# Tuning a minibinder against a 4Fe-4S binding protein

Target, a 4Fe-4S binding protein from Eubacteriales (possibly one domain of it): MAIKRKFPARTATVHCSGGCRAKRDENGGLLCAYGCVACGACVEACRFGAVQINDLGCAEVDEEKCIGCGACARKCPRGLIDLRRTEDRIAVLCSNRDKGFDPATKTGARTVCDVSCIGCGLCVKKCPADAIHVVEFRAVIDYERCLSCGACGDVCPRHAIRDRFGIITEKR

Starting minibinder, 64 residues: GLHHYSSKEIIEMIEELAKKNLSREELMRRLKELKKAFIELDDEQGASDEEKLKYRKAIIKALQ

Co-folded model of the target and the binder:
Amino acid sequence: MAIKRKFPARTATVHCSGGCRAKRDENGGLLCAYGCVACGACVEACRFGAVQINDLGCAEVDEEKCIGCGACARKCPRGLIDLRRTEDRIAVLCSNRDKGFDPATKTGARTVCDVSCIGCGLCVKKCPADAIHVVEFRAVIDYERCLSCGACGDVCPRHAIRDRFGIITEKR
Amino acid sequence: GLHHYSSKEIIEMIEELAKKNLSREELMRRLKELKKAFIELDDEQGASDEEKLKYRKAIIKALQ
């Protein structure tokens, strides 16, 4: 008989959702220098079957199975996984730290992935708690200030912000 | 404690905080406690989509 936990303390989040929506070079190498390469190290590290490479080809955590042990975070070669308190339900699923677009090179976060954060700042303008800011060209949440309301996700044109438990009403 | 309240009551408490003349620091401190209570209740019982949307609206209004 499984014991249901009332309030898990922490769960892991993978800060990339690119997968097949991220672009690759002629040799199959991921153009994004920061994103998930689907190596499976996090899957092998998890003793609870909570981490898998999803159908889009990106690592994803099943938060109903995760116990917050951190094994996956310690094994990710791209440093994409952190532990987050259960009440911190909003996450930016992009770790790209390049400019959204650099006119000098004609490249940037926009050109290497369809779901990358481009540093546009729309989420900053909509956040009532001043909890999300563009840092190193991407949105970063200060979880000491975030109230998990979901306003940022409603306005993200890249769909890079996700509400894990539906406060943003993604199920509508 | 806050574990005795329903989702509706927590949302109403957020709305009442918005009416008080609290410093922004004190308002944020109190809203963080209500956020935790709302999310714990959602984990245990499930809040409706309507209640979740009301939570979002109440937070936005309180911090305008």
């Amino acid at each position: 008989m499984a014991i249901k936990r009332k309030f898990p303390a922490r769960t892991a989040t993978v800060h990339c959702s690119g997968g097949c929506r991220a672009k690759r070079d002629e040799n199959g190498g991921l153009l994004c220098a920061y994103g998930c390469v689907a190596c499976g190290a996090c899957v092998e590290a998890c003793r609870f079957g909570a981490v898998q490479i999803n159908d889009l080809g990106c690592a994803e955590v099943d938060e109903e199975k995760c116990i917050g042990c951190g094994a996956c975070a310690r094994k990710c070669p791209r440093g994409l996984i952190d532990l987050r308190r259960t009440e911190d339900r909003i996450a930016v699923l992009c770790s790209n730290r390049d400019k959204g677009f650099d006119p000098a090179t004609k490249t940037g976060a926009r050109t290497v992935c369809d779901v990358s954060c481009i540093g546009c700042g729309l989420c900053v303008k909509k956040c009532p708690a001043d909890a999300i800011h563009v840092v190193e060209f991407r949105a970063v949440i200060d979880y000491e200030r975030c109230l998990s309301c979901g306003a940022c996700g409603d306005v993200c044109p890249r769909h890079a912000i996700r509400d894990r438990f539906g406060i943003i009403t993604e199920k509508r | 404690g806050l574990h005795h309240y329903s989702s509706k009551e927590i949302i109403e408490m957020i709305e009442e905080l918005a009416k008080k003349n609290l410093s922004r620091e004190e308002l944020m401190r109190r809203l963080k406690e209500l956020k935790k209570a709302f999310i714990e209740l959602d984990d245990e019982q499930g809040a409706s989509d309507e209640e979740k949307l009301k939570y979002r609206k109440a937070i936005i209004k309180a911090l305008q």

The site is mostly loops. The binder's second and third helices lie across target E144 to C149, flanked by P128, A129, I167 and the charged E87, D88, R89 and D154. All structures and binding effects here are computed, not measured. Each trial alters the parent sequence, meaning the best design so far.

## 1. R24S and I59R

Binder R24 hydrogen-bonds to the target's P128 backbone, and I59 packs against target L147 and C149. Would you expect R24S with I59R to loosen the binder's hold?

Prediction: Yes, it loosens greatly, and the parent stays. No reliable pose emerges. Burying a charge at 59 may be costly, but the replacements cannot be judged separately.

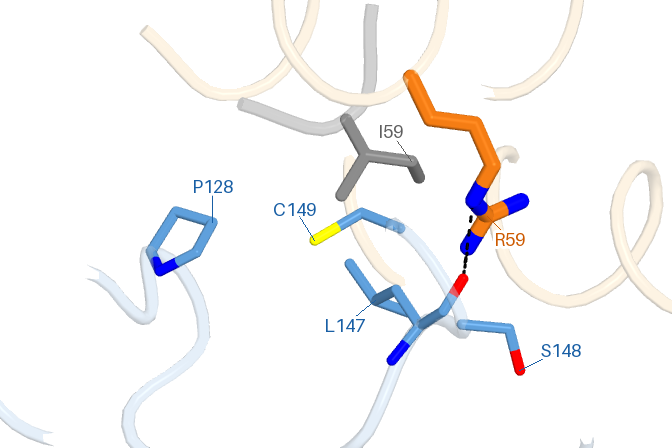
I59R near target P128, L147 and C149, with the old side chain gray, the new one orange and target residues blue. Only one of the repeated predictions is pictured each time, with dashes for its possible hydrogen bonds; the text follows the consensus of the predictions, so the two can differ.

## 2. K52Y

Binder K52, in helix 3, hydrogen-bonds to the target's F165 backbone and touches G166 and I167. Would K52Y hurt the grip?

Prediction: No, it improves it and becomes the parent sequence. The pose shifts, and binder D42 and D43 lose their salt bridges to target R89. Tyrosine packs against R89, I167 and I168 and bonds to the S148 backbone, apparently suiting this partly greasy surface.

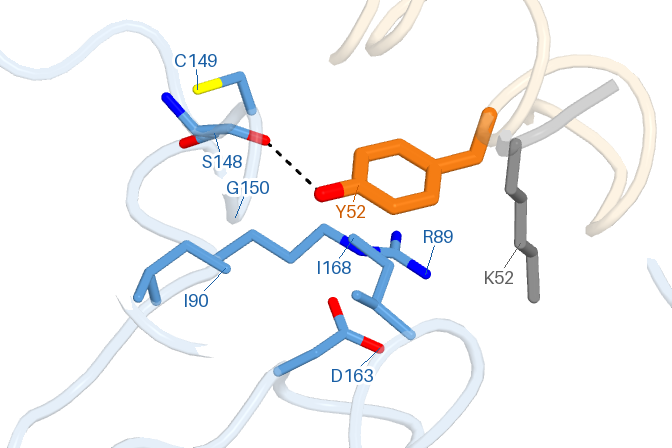
K52Y near target R89, S148 and I168.

## 3. Y52F

Binder Y52 combines that packing with its bond to target S148. Is Y52F harmful or helpful?

Prediction: Harmful, apparently, so tyrosine stays. Phenylalanine keeps target I167 and I168 but loses R89 and the S148 bond, suggesting that the hydroxyl helps seat the ring.

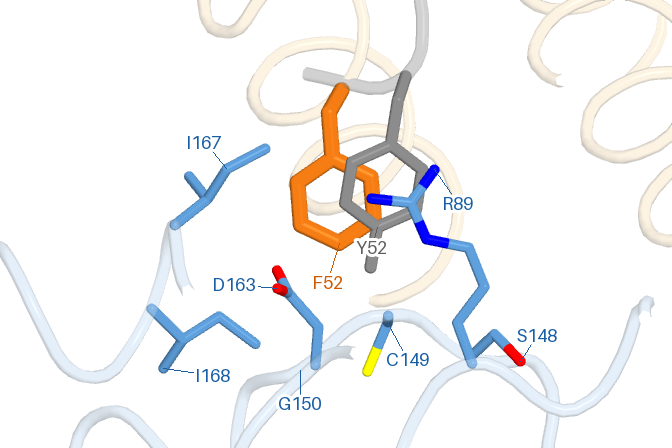
Y52F near target S148, I167 and I168.

## 4. R56K

Binder R56, in helix 3, pairs with target D154, bonds to the C149 backbone and touches I168. How does binding shift, if at all, with R56K?

Prediction: It shifts downward, and arginine stays. Lysine keeps the salt bridge but bonds to the I168 backbone instead, while binder Y52 loses its S148 bond. Positive charge alone seems insufficient.

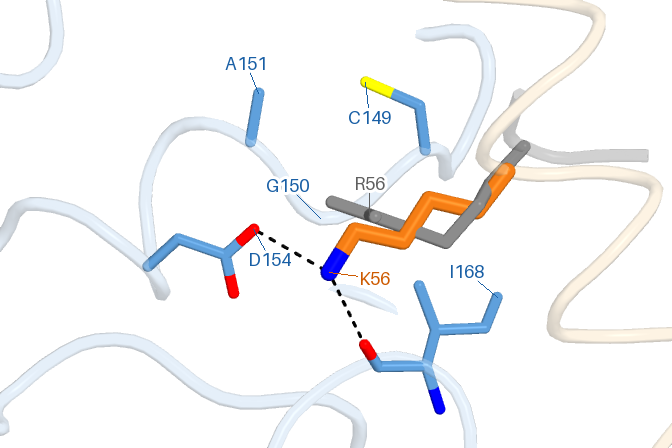
R56K near target C149, D154 and I168.

## 5. M28A

Binder M28, in helix 2, rests on target A129 and L147. Would you expect M28A to loosen the hold?

Prediction: Yes, it loosens, so the parent stands. Alanine only grazes L147 and is probably too short to cover this surface.

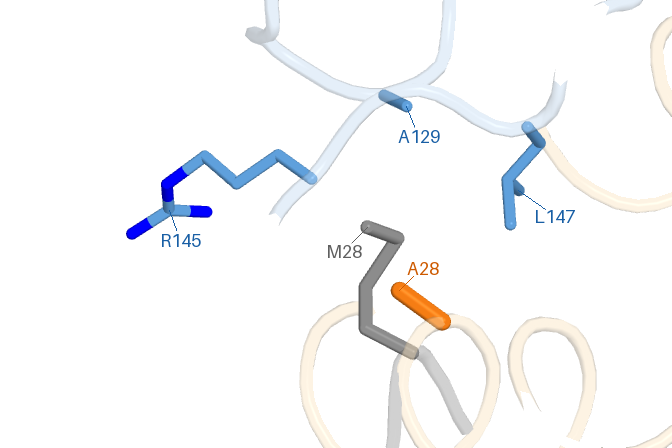
M28A near target A129, R145 and L147.

## 6. D43W

Binder D43, in helix 2, now just brushes target K6. Would D43W hurt the grip?

Prediction: No, it improves it and is carried forward. The pose shifts, and tryptophan lies along target K4 to P8, its backbone bonding to K4. The broad ring probably exploits a loop that aspartate left largely uncovered.

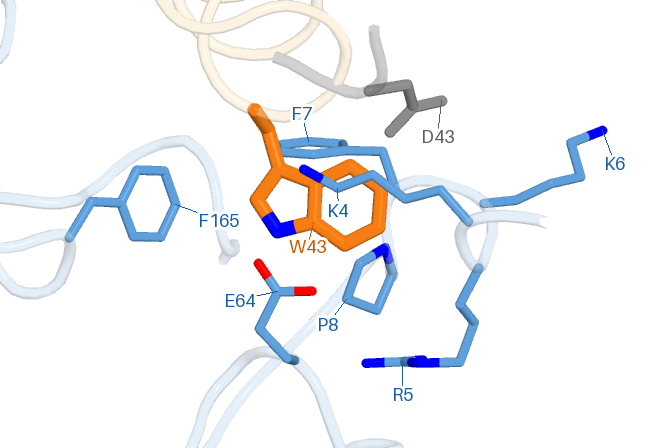
D43W near target K4 to P8, with the old binder laid onto the new pose.

## 7. K35R

Binder K35, in helix 2, pairs with target D88, bonds to the C146 backbone and packs against L147 and S148. Is K35R harmful or helpful?

Prediction: Neither, apparently, so lysine stays. Arginine keeps these contacts and adds target E87. One long, flexible cation seems to serve as well as another.

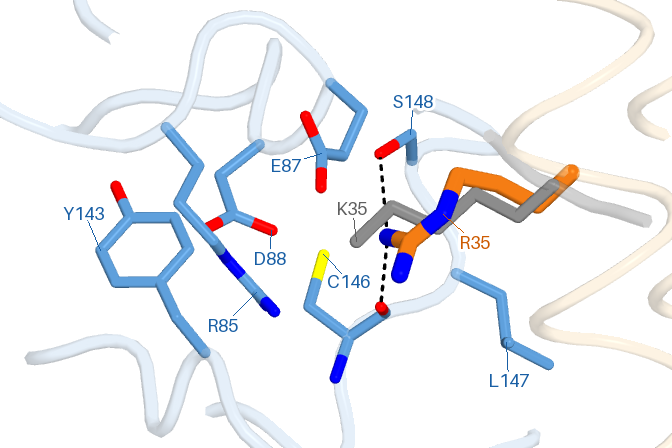
K35R near target E87, D88 and C146.

## 8. R56D

Binder R56 now lies along target C149 to A151, bonding to the backbone and pairing with D154. How does binding shift with R56D?

Prediction: It shifts downward, and the parent stands. Aspartate pairs with target R89 and R172, which apparently cannot make up for losing D154 and the backbone bonds.

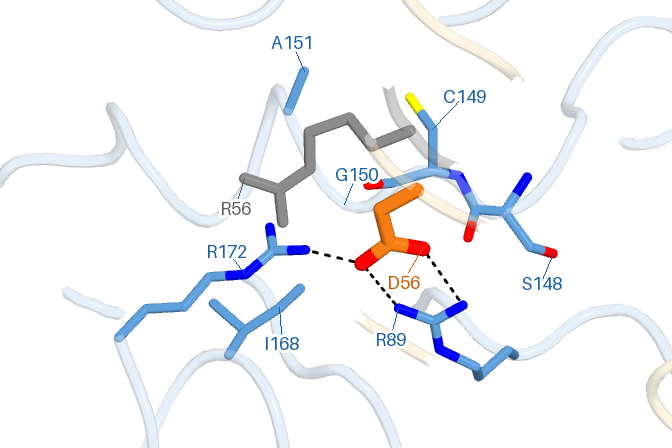
R56D near target R89, C149 and R172.

## 9. K35Y

Binder K35 reaches target D88 and the C146 backbone. Would you expect K35Y to loosen the hold?

Prediction: Yes, it loosens, so lysine stays. Tyrosine gives up both links, bonding instead to target S148 and the E87 and D88 backbone. Binder K32 rearranges and Y55 leaves target C149, hinting that a rigid ring fits poorly.

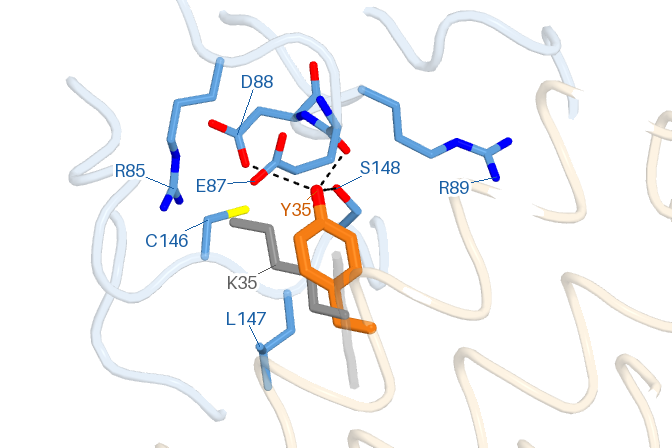
K35Y near target E87, D88 and S148.

## 10. R56I

Binder R56 ties the target's C149 and G150 backbone to D154. Would R56I hurt the grip?

Prediction: Yes, it weakens binding severely and is dropped. Isoleucine packs against target C149 and I168 but makes no polar links, a likely cost. The contacts do not explain why it fares below aspartate.

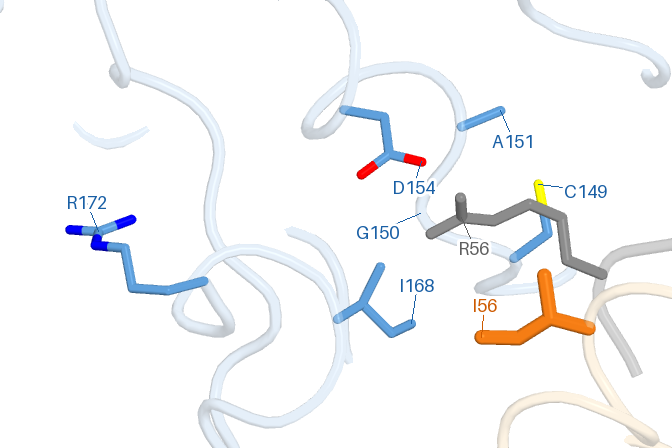
R56I near target C149, D154 and I168.

## 11. K35W

Binder K35 runs past target L147 and S148 to D88. Is K35W harmful or helpful?

Prediction: Harmful, apparently, and the parent stands. Tryptophan bonds to target S148 and the E87 backbone but leaves L147. Binder K32 picks up the D88 salt bridge, so bulk seems a likelier problem than lost charge.

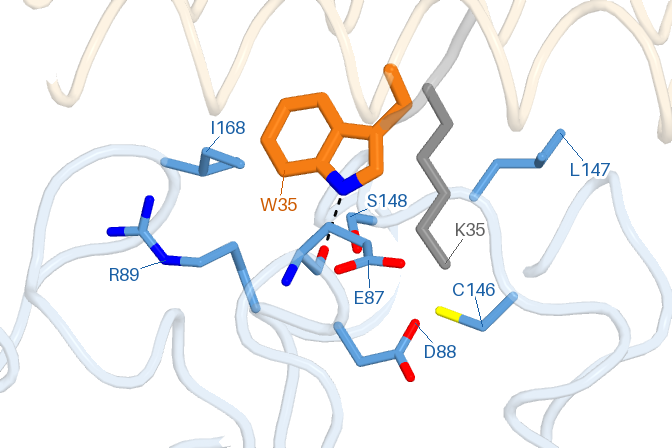
K35W near target E87, R89 and S148.

## 12. R56T and L63W

Binder R56 pairs with target D154, while L63, late in helix 3, covers target P128 and A129. How does binding shift with R56T plus L63W?

Prediction: It shifts sharply downward, and neither is kept. Threonine bonds to the C149 backbone but misses D154; tryptophan keeps leucine's partners and bonds to the P128 backbone. Losing arginine plausibly contributes, though tryptophan's share is unknown.

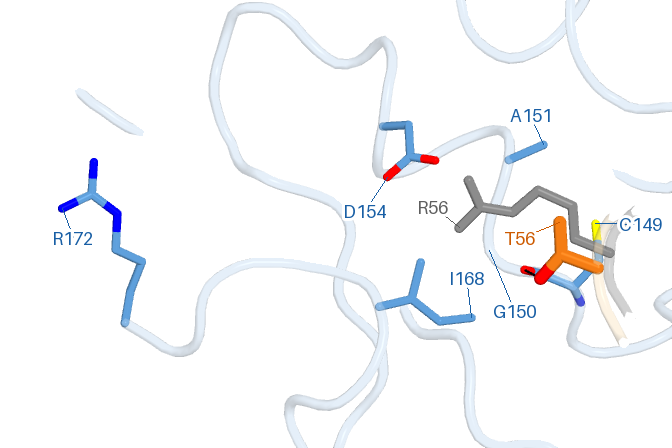
R56T near target C149, G150 and D154.

## 13. M28E

Binder M28 now leans on target R145 and L147. Would you expect M28E to loosen the hold?

Prediction: No, the hold is about the same, so methionine stays. Glutamate forms a salt bridge with R145, which may offset the lost packing.

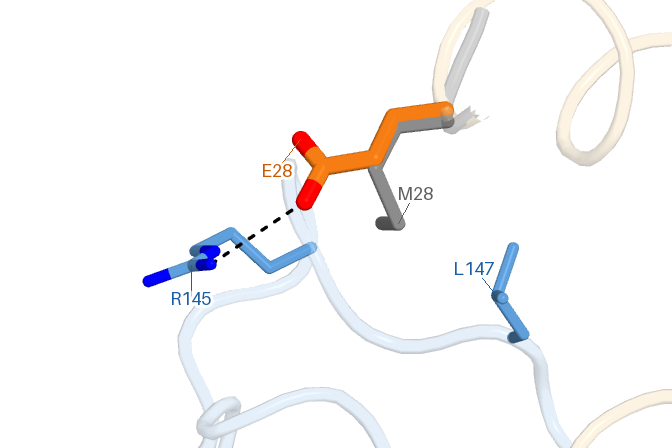
M28E near target R145 and L147.

## 14. I39F

Binder I39, in helix 2, touches target F7, E87 and R89. Would I39F hurt the grip?

Prediction: No, it improves it and joins the parent sequence. Phenylalanine trades F7 for S148 while keeping E87 and R89. Its flat face probably fills the space between these loops better.

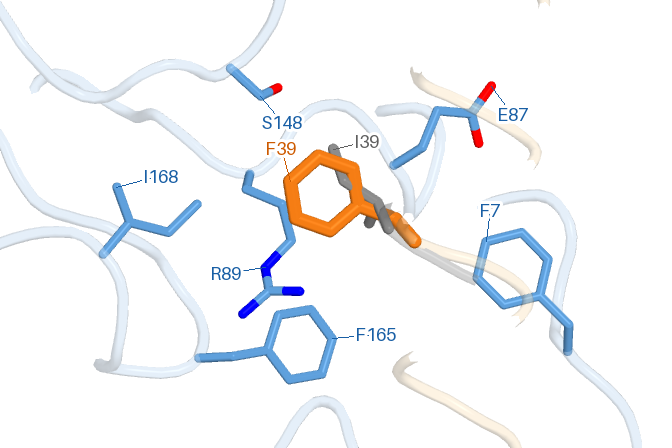
I39F near target E87, R89 and S148.

## 15. K35M

Binder K35 links to target D88 and C146 and packs against E87 and L147. Is K35M harmful or helpful?

Prediction: Neither, apparently, so lysine stays. Methionine keeps the packing, while binder K32 switches from target E144 to D88 and the C146 backbone. A slender, flexible shape seems to matter more than charge at 35.

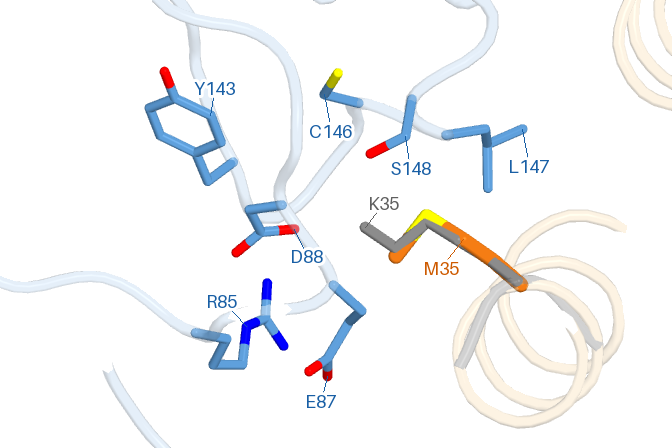
K35M near target E87, L147 and S148.

## 16. F39H and L63A

Binder F39 contacts target E87, R89 and S148, and L63 covers target P128 and A129. How does binding shift with F39H plus L63A?

Prediction: It shifts far downward, and the parent stands. Histidine loses S148, alanine loses A129, and binder M28 leaves target R145 and L147. Thinner packing is a likely cause, but either replacement could be responsible.

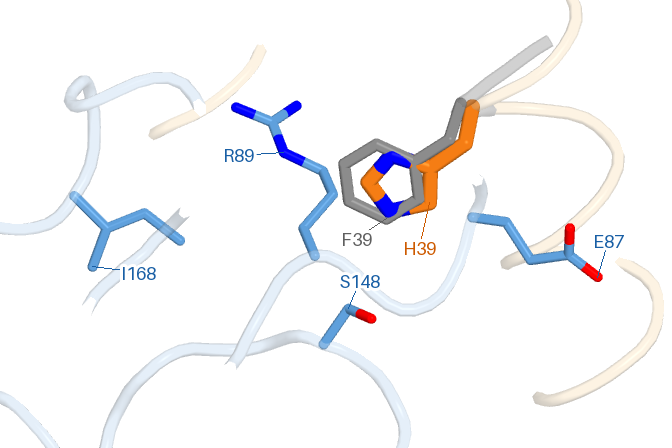
F39H near target E87, R89 and S148.

## 17. R24K and M28I

In helix 2, binder R24 bonds to the target's P128 backbone, and M28 touches target R145 and L147. Would you expect R24K with M28I to loosen the hold?

Prediction: No, it tightens, and both are kept. Lysine preserves the bond, isoleucine packs against A129 and R145, and binder E25 gains a salt bridge with R145. This end may seat better, though neither replacement can take sole credit.

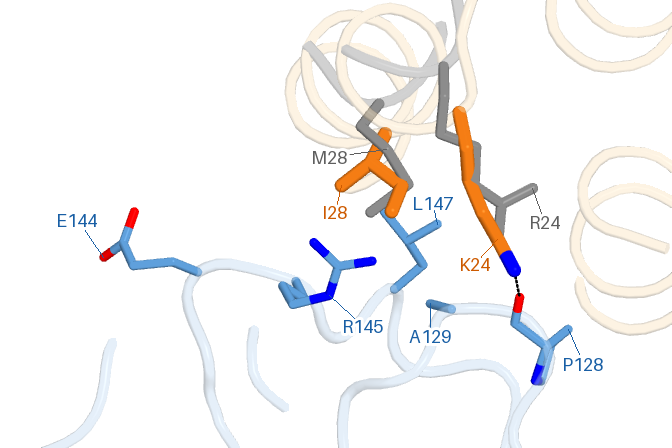
M28I and R24K near target P128, A129 and R145.

## What this target wants

The best design carries R24K, M28I, I39F, D43W and K52Y. It is predicted to bind far better than the start, with a confidently modelled interface.

Final sequence: GLHHYSSKEIIEMIEELAKKNLSKEELIRRLKELKKAFFELDWEQGASDEEYLKYRKAIIKALQ

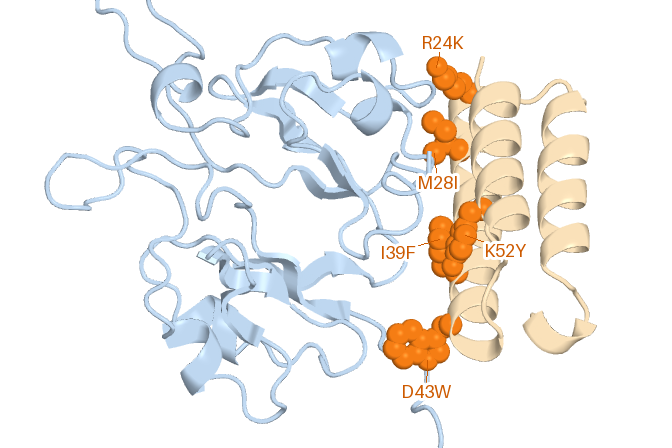
The final complex, with the target pale blue, the binder pale orange and side chains that differ from the start as orange spheres.

The predictions favor aromatic rings at three binder positions: phenylalanine at 39 against target E87, R89 and S148, tryptophan at 43 along K4 to P8, and tyrosine at 52 against I167 and I168. At 56 they favor arginine, reaching target D154 and the C149 backbone; even lysine falls short.

Position 35 suits a long, flexible side chain, charged or not, and 28 needs enough reach to pack or to pair with target R145. The favored design also has lysine at 24, bonding to the target's P128 backbone, and hydrophobic I59 and L63 over L147 and its neighbors, though these positions were changed only in pairs.

The predictions argue against aromatic bulk at 35, alanine at 28, removing the hydroxyl at 52 and giving up arginine at 56.